The target is a bacterial DUF721 domain-containing protein, or possibly one domain of it. The site lies on helices where hydrophobic side chains sit among glutamates and a lysine.

Target sequence: MKLNQQLNLKEVLLAALKSKLNSSDYCALLLYEKWESICGKEISEKTKPKSLYKNVLTVSVENPVLIFELGFIKNEFITKINEFFSSEINGLHLDKTIKIKNIRFVNK

Starting nanobody (VHH): EVKLVESGGGLVQPGGSLRLSCAASGSISSLLAIGWYRQTPGKQRDLVADISLYDFIRYGDSVKGRFTISRDNTKNTVYLQMNSLKPEDTAVYYCYGRTRADVKYWGQGTQVTVSS

This is the structural model for those sequences.
């Protein structure tokens, strides 16, 4: 019973927040929720999406070496995030598709 | 200089499976990203899958869930496991690599044909 409630609460919360948030804030929430599935375990343990504003995603990163290295795959990151938005948002039927144009990696 | 050599292509029935291999002449760990693109005649090469720093993986939309990319750094090889193959997967598959200096390498290509 309690396990089933935990699984369903996440789905109910996301659905409720969809109706109350603008598309950008909802997309940021989806990124936070699905971050490991987007970027893999190693990156997700050391980073967090912080905000999405004017098509720029801010990602906090544990240390400066990782910031530098992630810069080399910034375009791959952008592509995968935008593919995630396209596939997830299609099931949500949003009027506008959010696409990021850039990522800002910052030290936390 | 890095050379990339594909193997494992061939003819397979719809619903079947193939495993492509790409062997590198240098250490694949020195490549920033390595993976697979495919091309049908008259079209641009499309991303199938790649794997980059920290095992960051991308899949093309049409292959997600059916194809799996992996690498073995000790064998200097990247693999593409292709399951549930469809006729639209018919293409020449190219191994592709990119260095930190944005130097790009392409293999010779291997034909995959999905037909009954």
């Amino acid at each position: 019973m309690k396990l089933n409630q935990q699984l369903n609460l996440k789905e109910v919360l996301l659905a409720a927040l969809k109706s109350k948030l603008n598309s950008s804030d909802y997309c940021a929430l989806l990124l936070y929720e699905k971050w490991e599935s987007i970027c893999g375990k190693e990156i997700s343990e050391k980073t967090k999406p912080k905000s999405l504003y004017k098509n720029v995603l801010t990602v906090s990163v544990e240390n400066p070496v990782l910031i530098f290295e992630l810069g080399f795959i910034k375009n791959e990151f952008i592509t995968k995030i935008n593919e995630f938005f396209s596939s997830e948002i299609n099931g949500l039927h949003l009027d506008k598709t959010i696409k990021i144009k850039n990522i800002r990696f910052v030290n936390k | 200089e890095v050379k990339l050599v594909e193997s494992g292509g061939g003819l397979v029935q719809p619903g079947g499976s193939l495993r492509l291999s790409c062997a590198a002449s240098g250490s694949i760990s020195s490549l920033l990203a390595i993976g697979w693109y495919r091309q049908t005649p008259g079209k641009q090469r499309d991303l199938v899958a790649d794997i980059s720093l920290y095992d960051f993986i991308r899949y093309g939309d049409s292959v997600k869930g059916r194809f799996t990319i992996s690498r073995d750094n000790t064998k200097n090889t990247v693999y593409l496991q292709m399951n549930s193959l469809k006729p639209e997967d018919t293409a020449v598959y190219y191994c592709y690599g990119r260095t930190r200096a944005d130097v790009k390498y392409w293999g010779q290509g291997t034909q995959v044909t999905v037909s009954s």

Numbering runs sequentially along each chain and follows no antibody scheme. All structures and outcomes here are computed predictions, not laboratory measurements. Each candidate makes one substitution in the parent sequence, the best binder so far.

The first candidate changes R to I at position 98 in CDR3, where arginine forms a salt bridge with target E76 and a hydrogen bond to the backbone of target F72. It ranks far worse than the parent sequence. No reliable pose emerges, plausibly because isoleucine can make neither polar interaction.

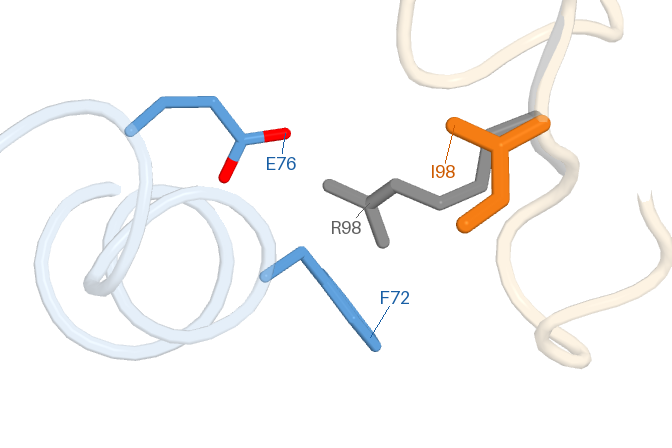
R (gray) to I (orange) at position 98 is overlaid on the parent pose, with target F72 and E76 in blue. Each close-up shows one of several predicted models, with close polar atoms joined by dashes; the text follows the consensus of the predictions, so the two can differ.

In CDR2, D to Y at position 50 replaces an aspartate lying near the like charge of target E76. This candidate comes out far behind in the prediction. Its placement is uncertain, and the ring's bulk may outweigh any relief from repulsion.

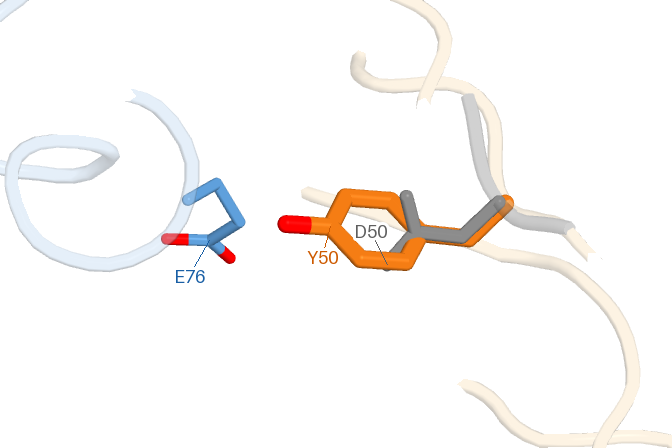
D to Y at position 50 is overlaid on the parent pose beside target E76.

L to F at position 53 alters a CDR2 leucine that rests against target E69 and I73. The result ranks far worse. The binder cannot be placed with confidence, suggesting that a rigid ring fits this space poorly.

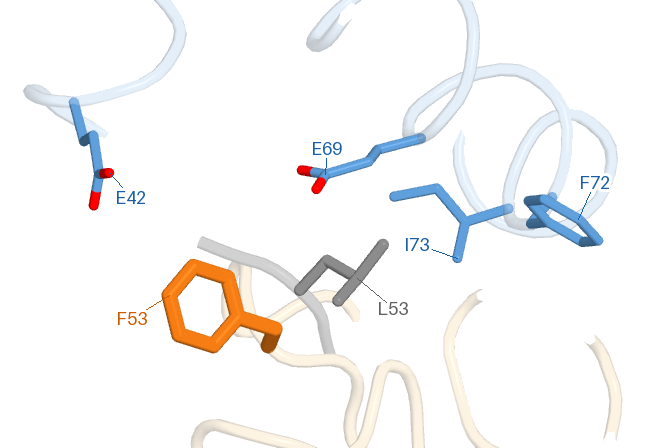
L to F at position 53 is shown with target E42, E69, F72 and I73.

Binder Y54, also in CDR2, contacts target E42, I43, L66 and E69, with a hydrogen bond to E69. With Y to K at position 54, the design ranks worse. The pose is unreliable; a positive charge near the glutamates apparently cannot make up for losing tyrosine.

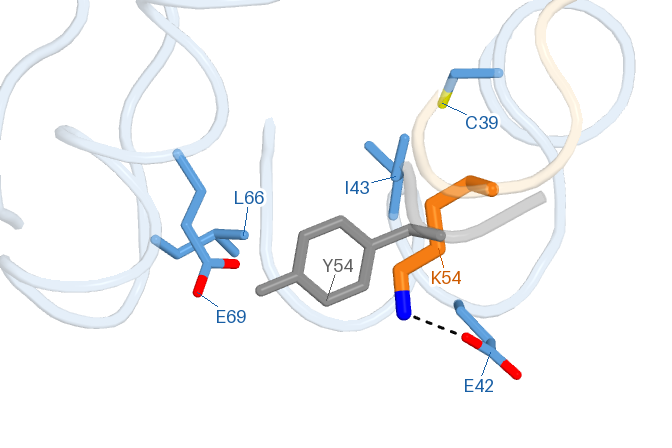
Y to K at position 54 is shown with target C39, E42, I43, L66 and E69.

Y to W at position 54 replaces the same tyrosine, with its packing and its bond to target E69. The prediction puts this candidate far behind. No dependable pose results, perhaps because tryptophan is larger and lacks the hydroxyl.

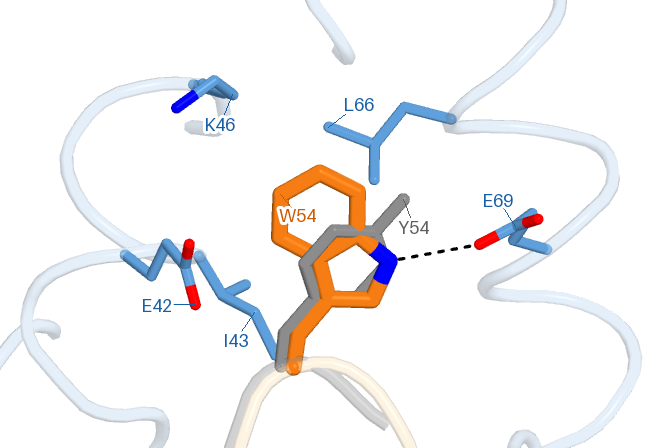
Y to W at position 54 appears with target E42, I43, K46, L66 and E69.

R to Y at position 98 exchanges the arginine that bonds to target E76 and the F72 backbone. It ranks far worse, and its placement is uncertain. Together with the isoleucine result, this suggests that arginine's charge and reach matter more than bulk.

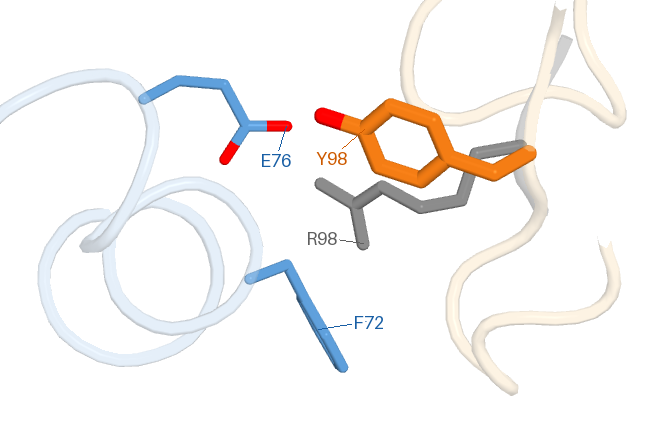
R to Y at position 98 is overlaid on the parent pose with target F72 and E76.

In CDR2, R to Y at position 58 changes a residue lying against target E76 and T79. The candidate comes out behind, without a trustworthy pose. A flexible, positive side chain may suit this acidic neighborhood better than a ring.

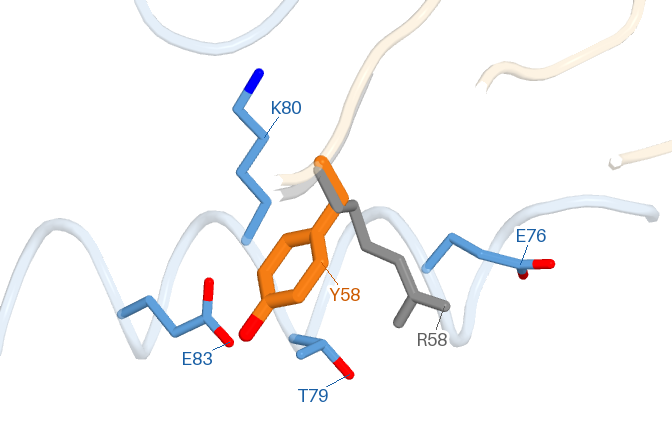
R to Y at position 58 is overlaid on the parent pose with target E76, T79, K80 and E83.

S to M at position 52 replaces a CDR2 serine that only grazes target I73. This design ranks far better and becomes the parent sequence. Methionine packs against target I73 and E76, probably filling space that serine leaves empty. The gain comes despite loss of the hydrogen bond between binder Y54 and target E69.

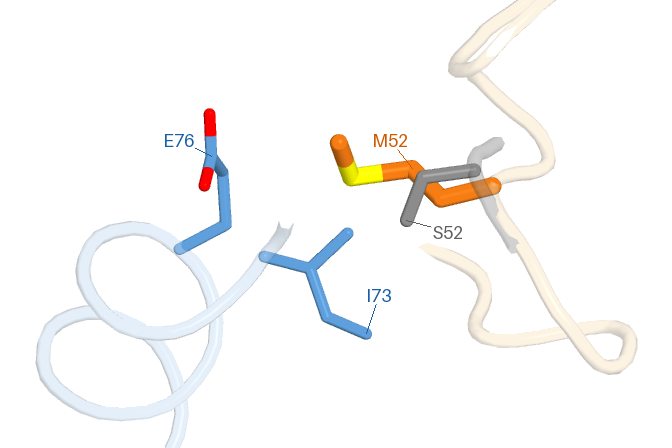
S to M at position 52 is shown with target I73 and E76.

In this parent sequence, R100 of CDR3 forms a salt bridge with target E69 and leans on target F72. R to A at position 100 comes out far behind. The complex has no reliable pose, presumably because a methyl group offers neither the charge nor the reach for those contacts.

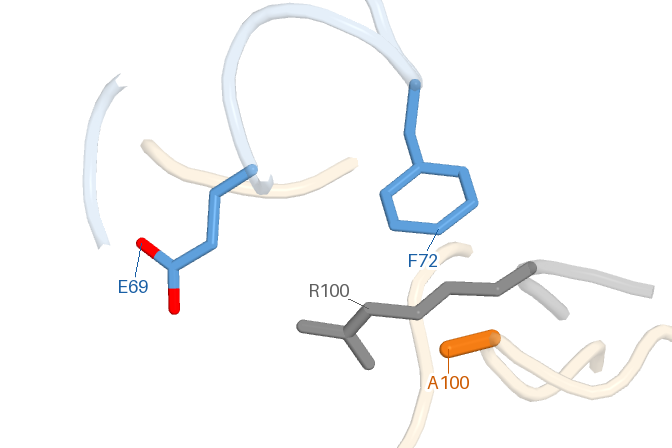
R to A at position 100 appears beside target E69 and F72.

L to I at position 53 moves the branch point of the side chain touching target E69 and I73. The candidate comes out ahead, and I53 is carried forward with M52. Isoleucine touches the same residues, so the contacts do not explain the gain, though a closer fit in shape is possible.

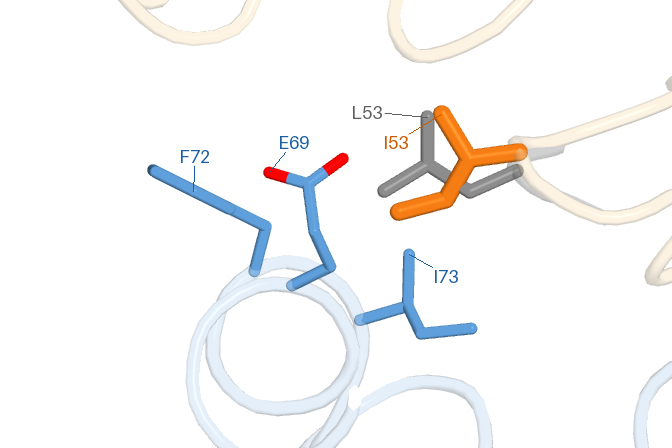
L to I at position 53 is shown with target E69, F72 and I73.

Y to R at position 54 replaces the ring lying against target E42, I43, L66 and E69. It ranks worse. Arginine keeps target E42 and I43 and forms a salt bridge with E69, but leaves L66, while binder R100 loses its own bridge to E69. These losses seem to outweigh new contacts from binder I53 to target L70 and from binder D55 to target G40 and the K41 backbone.

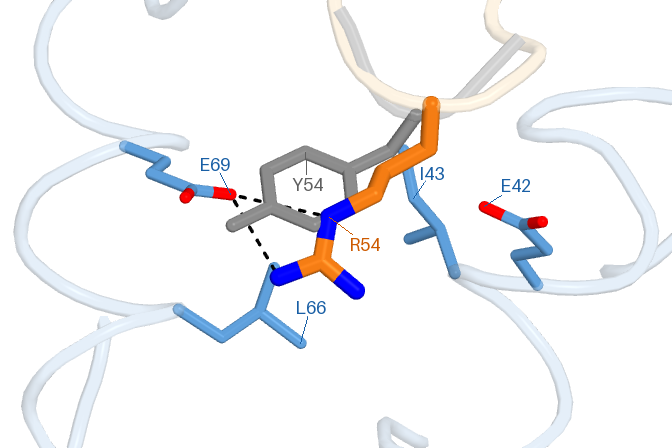
Y to R at position 54 appears with target E42, I43, L66 and E69.

R to S at position 100 puts a small polar residue where arginine meets target E69 and F72. The prediction places it far behind and leaves the pose in doubt. A short hydroxyl side chain appears unable to stand in for the long, charged one.

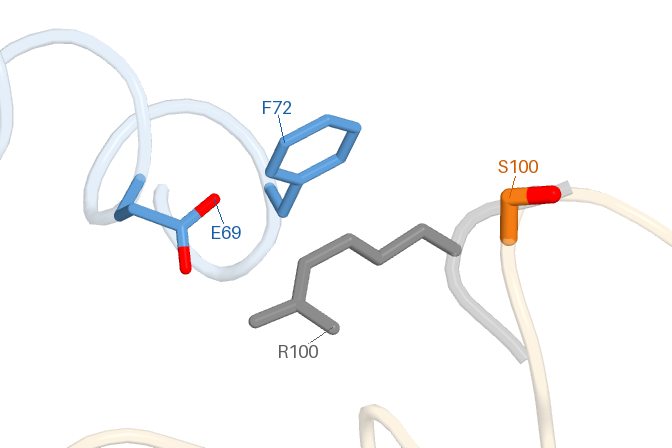
R to S at position 100 is overlaid on the parent pose with target E69 and F72.

F56 of CDR2 sits among target C39, I43, I73, E76, F77 and K80. With F to L at position 56, the binder ranks far worse. Leucine loses target E76 and F77 while keeping the others, which suggests that it underfills this largely hydrophobic pocket.

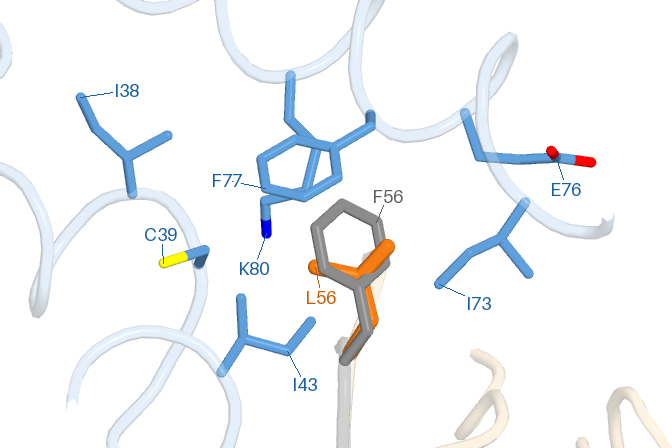
F to L at position 56 is shown with target I38, C39, I43, I73, E76, F77 and K80.

Y to D at position 54 exchanges the tyrosine contacting target E42, I43, L66 and E69 for an acid. This candidate comes out far behind. Aspartate touches only target E42, a like charge, so lost packing and repulsion are probable causes. Elsewhere, binder I53 gains target L70, and binder D55 trades its proximity to target E42 for contacts with G40 and the K41 backbone.

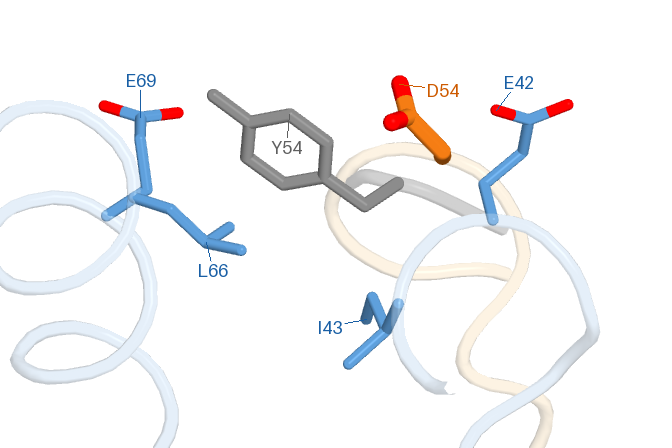
Y to D at position 54 appears with target E42, I43, L66 and E69.

R to Y at position 100 introduces a ring where arginine pairs with target E69 and touches F72. It ranks far worse, with no dependable placement. Since alanine and serine also fall far behind, the missing positive charge is a likely common cause.

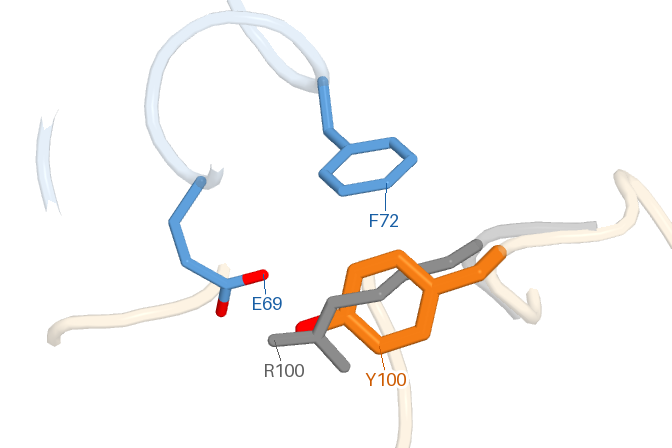
R to Y at position 100 is overlaid on the parent pose with target E69 and F72.

In CDR1, L to F at position 32 enlarges a residue resting on target F72 and I73. The design comes out far behind. Phenylalanine retains only target F72, while binder R98 loses its salt bridge to target E76 and binder R100 its contact with target F72. The ring may be displacing CDR3.

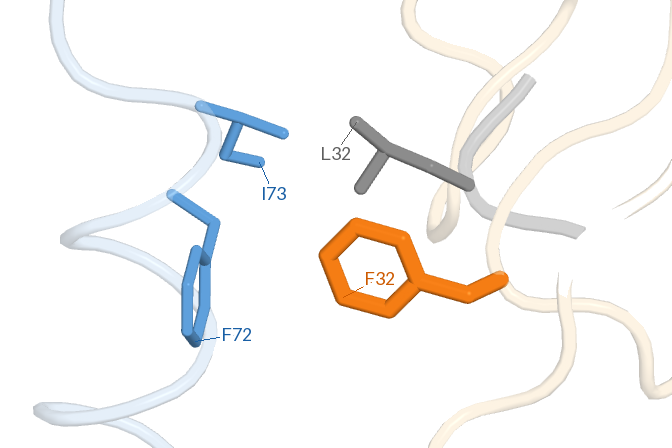
L to F at position 32 is shown with target F72 and I73.

I to F at position 53 replaces the isoleucine set against target E69 and I73. The result ranks far worse. Phenylalanine leaves both and merely brushes target I43, although binder Y54 regains its hydrogen bond to target E69. Again, the space seems to suit a branched aliphatic residue.

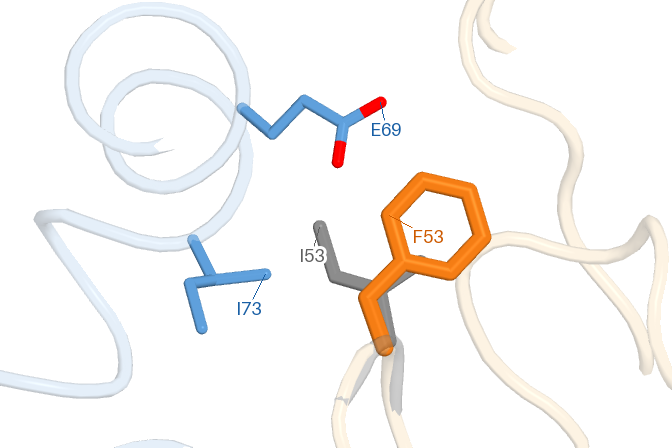
I to F at position 53 appears beside target E69 and I73.

Y to F at position 54 removes the hydroxyl from the ring touching target E42, I43, L66 and E69. In the prediction it comes out far behind. Phenylalanine keeps those contacts and adds target L70 and I73. Binder I53 gains target F72, binder R58 forms a salt bridge with target E76, and binder D55 is no longer near target E42, but binder L32 and F56 lose target I73 and C39, respectively. These mixed changes do not readily explain so large a drop.

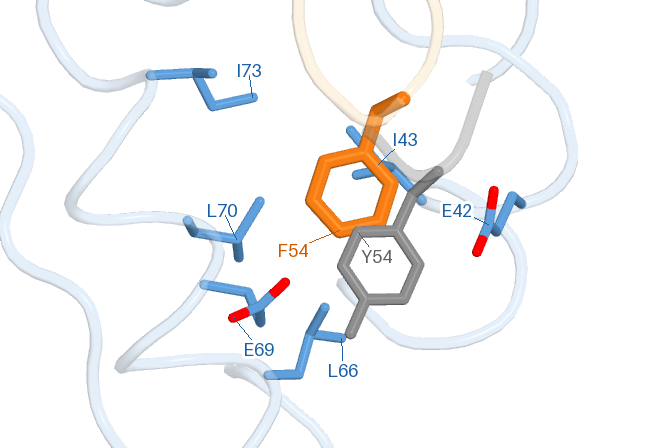
Y to F at position 54 is shown with target E42, I43, L66, E69, L70 and I73.

F to I at position 56 replaces the ring seated among target C39, I43, I73, E76, F77 and K80. This candidate ranks far worse. Isoleucine reaches only target E76, F77 and K80, so, like leucine, it seems unable to span the pocket. Binder I57 loses its backbone hydrogen bond to target K80 and binder L32 loses target I73, although binder I53 gains target F72 and binder R58 forms a salt bridge with target E76.

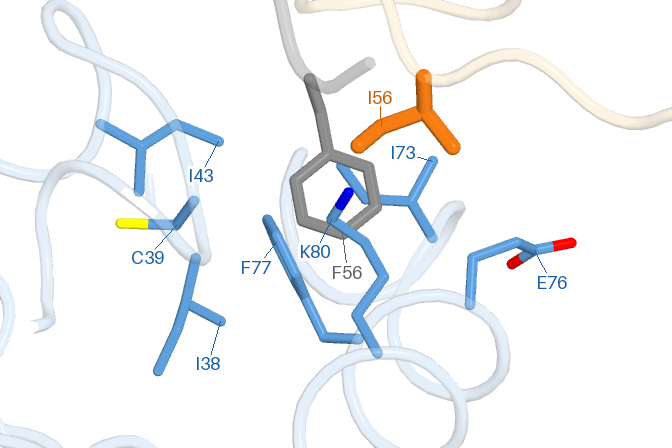
F to I at position 56 appears with target I38, C39, I43, I73, E76, F77 and K80.

The best design overall combines S to M at position 52 with L to I at position 53. It ranks far better than the starting nanobody, and its interface is predicted with confidence.

Final sequence: EVKLVESGGGLVQPGGSLRLSCAASGSISSLLAIGWYRQTPGKQRDLVADIMIYDFIRYGDSVKGRFTISRDNTKNTVYLQMNSLKPEDTAVYYCYGRTRADVKYWGQGTQVTVSS

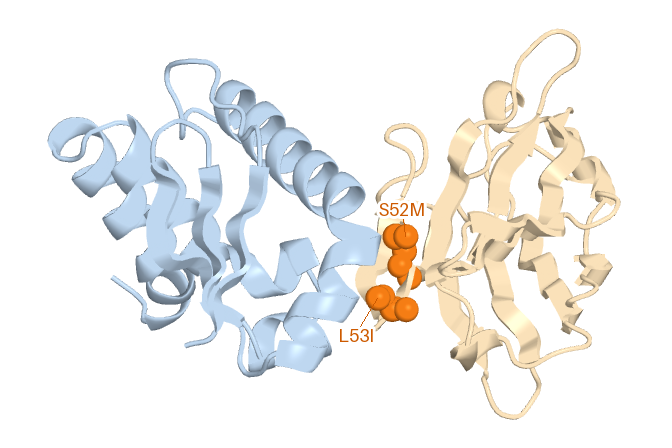
The final complex shows the target in pale blue and the binder in pale orange, with the substituted side chains as orange spheres.

The predictions favor a binder whose CDR2 covers the hydrophobic surface around target I43 and I73. That calls for a long, flexible methionine at position 52, a branched aliphatic residue at 53 (isoleucine ahead of leucine), tyrosine at 54 and a pocket-spanning phenylalanine at 56, supported by leucine at 32 in CDR1. They also favor positive charge facing the target's glutamates. Binder R98 pairs with target E76, binder R100 pairs with target E69, and binder R58 lies against target E76. Binder K64 pairs with target E83 as well, though no candidate tests its contribution.

The substitutions to avoid, on these predictions, are aromatic rings at binder positions 32, 50, 53 and 58, uncharged residues at 98 and 100, and smaller aliphatic residues at 56. At position 54, every charged or aromatic alternative tried ranks below tyrosine, even phenylalanine with its broader contacts.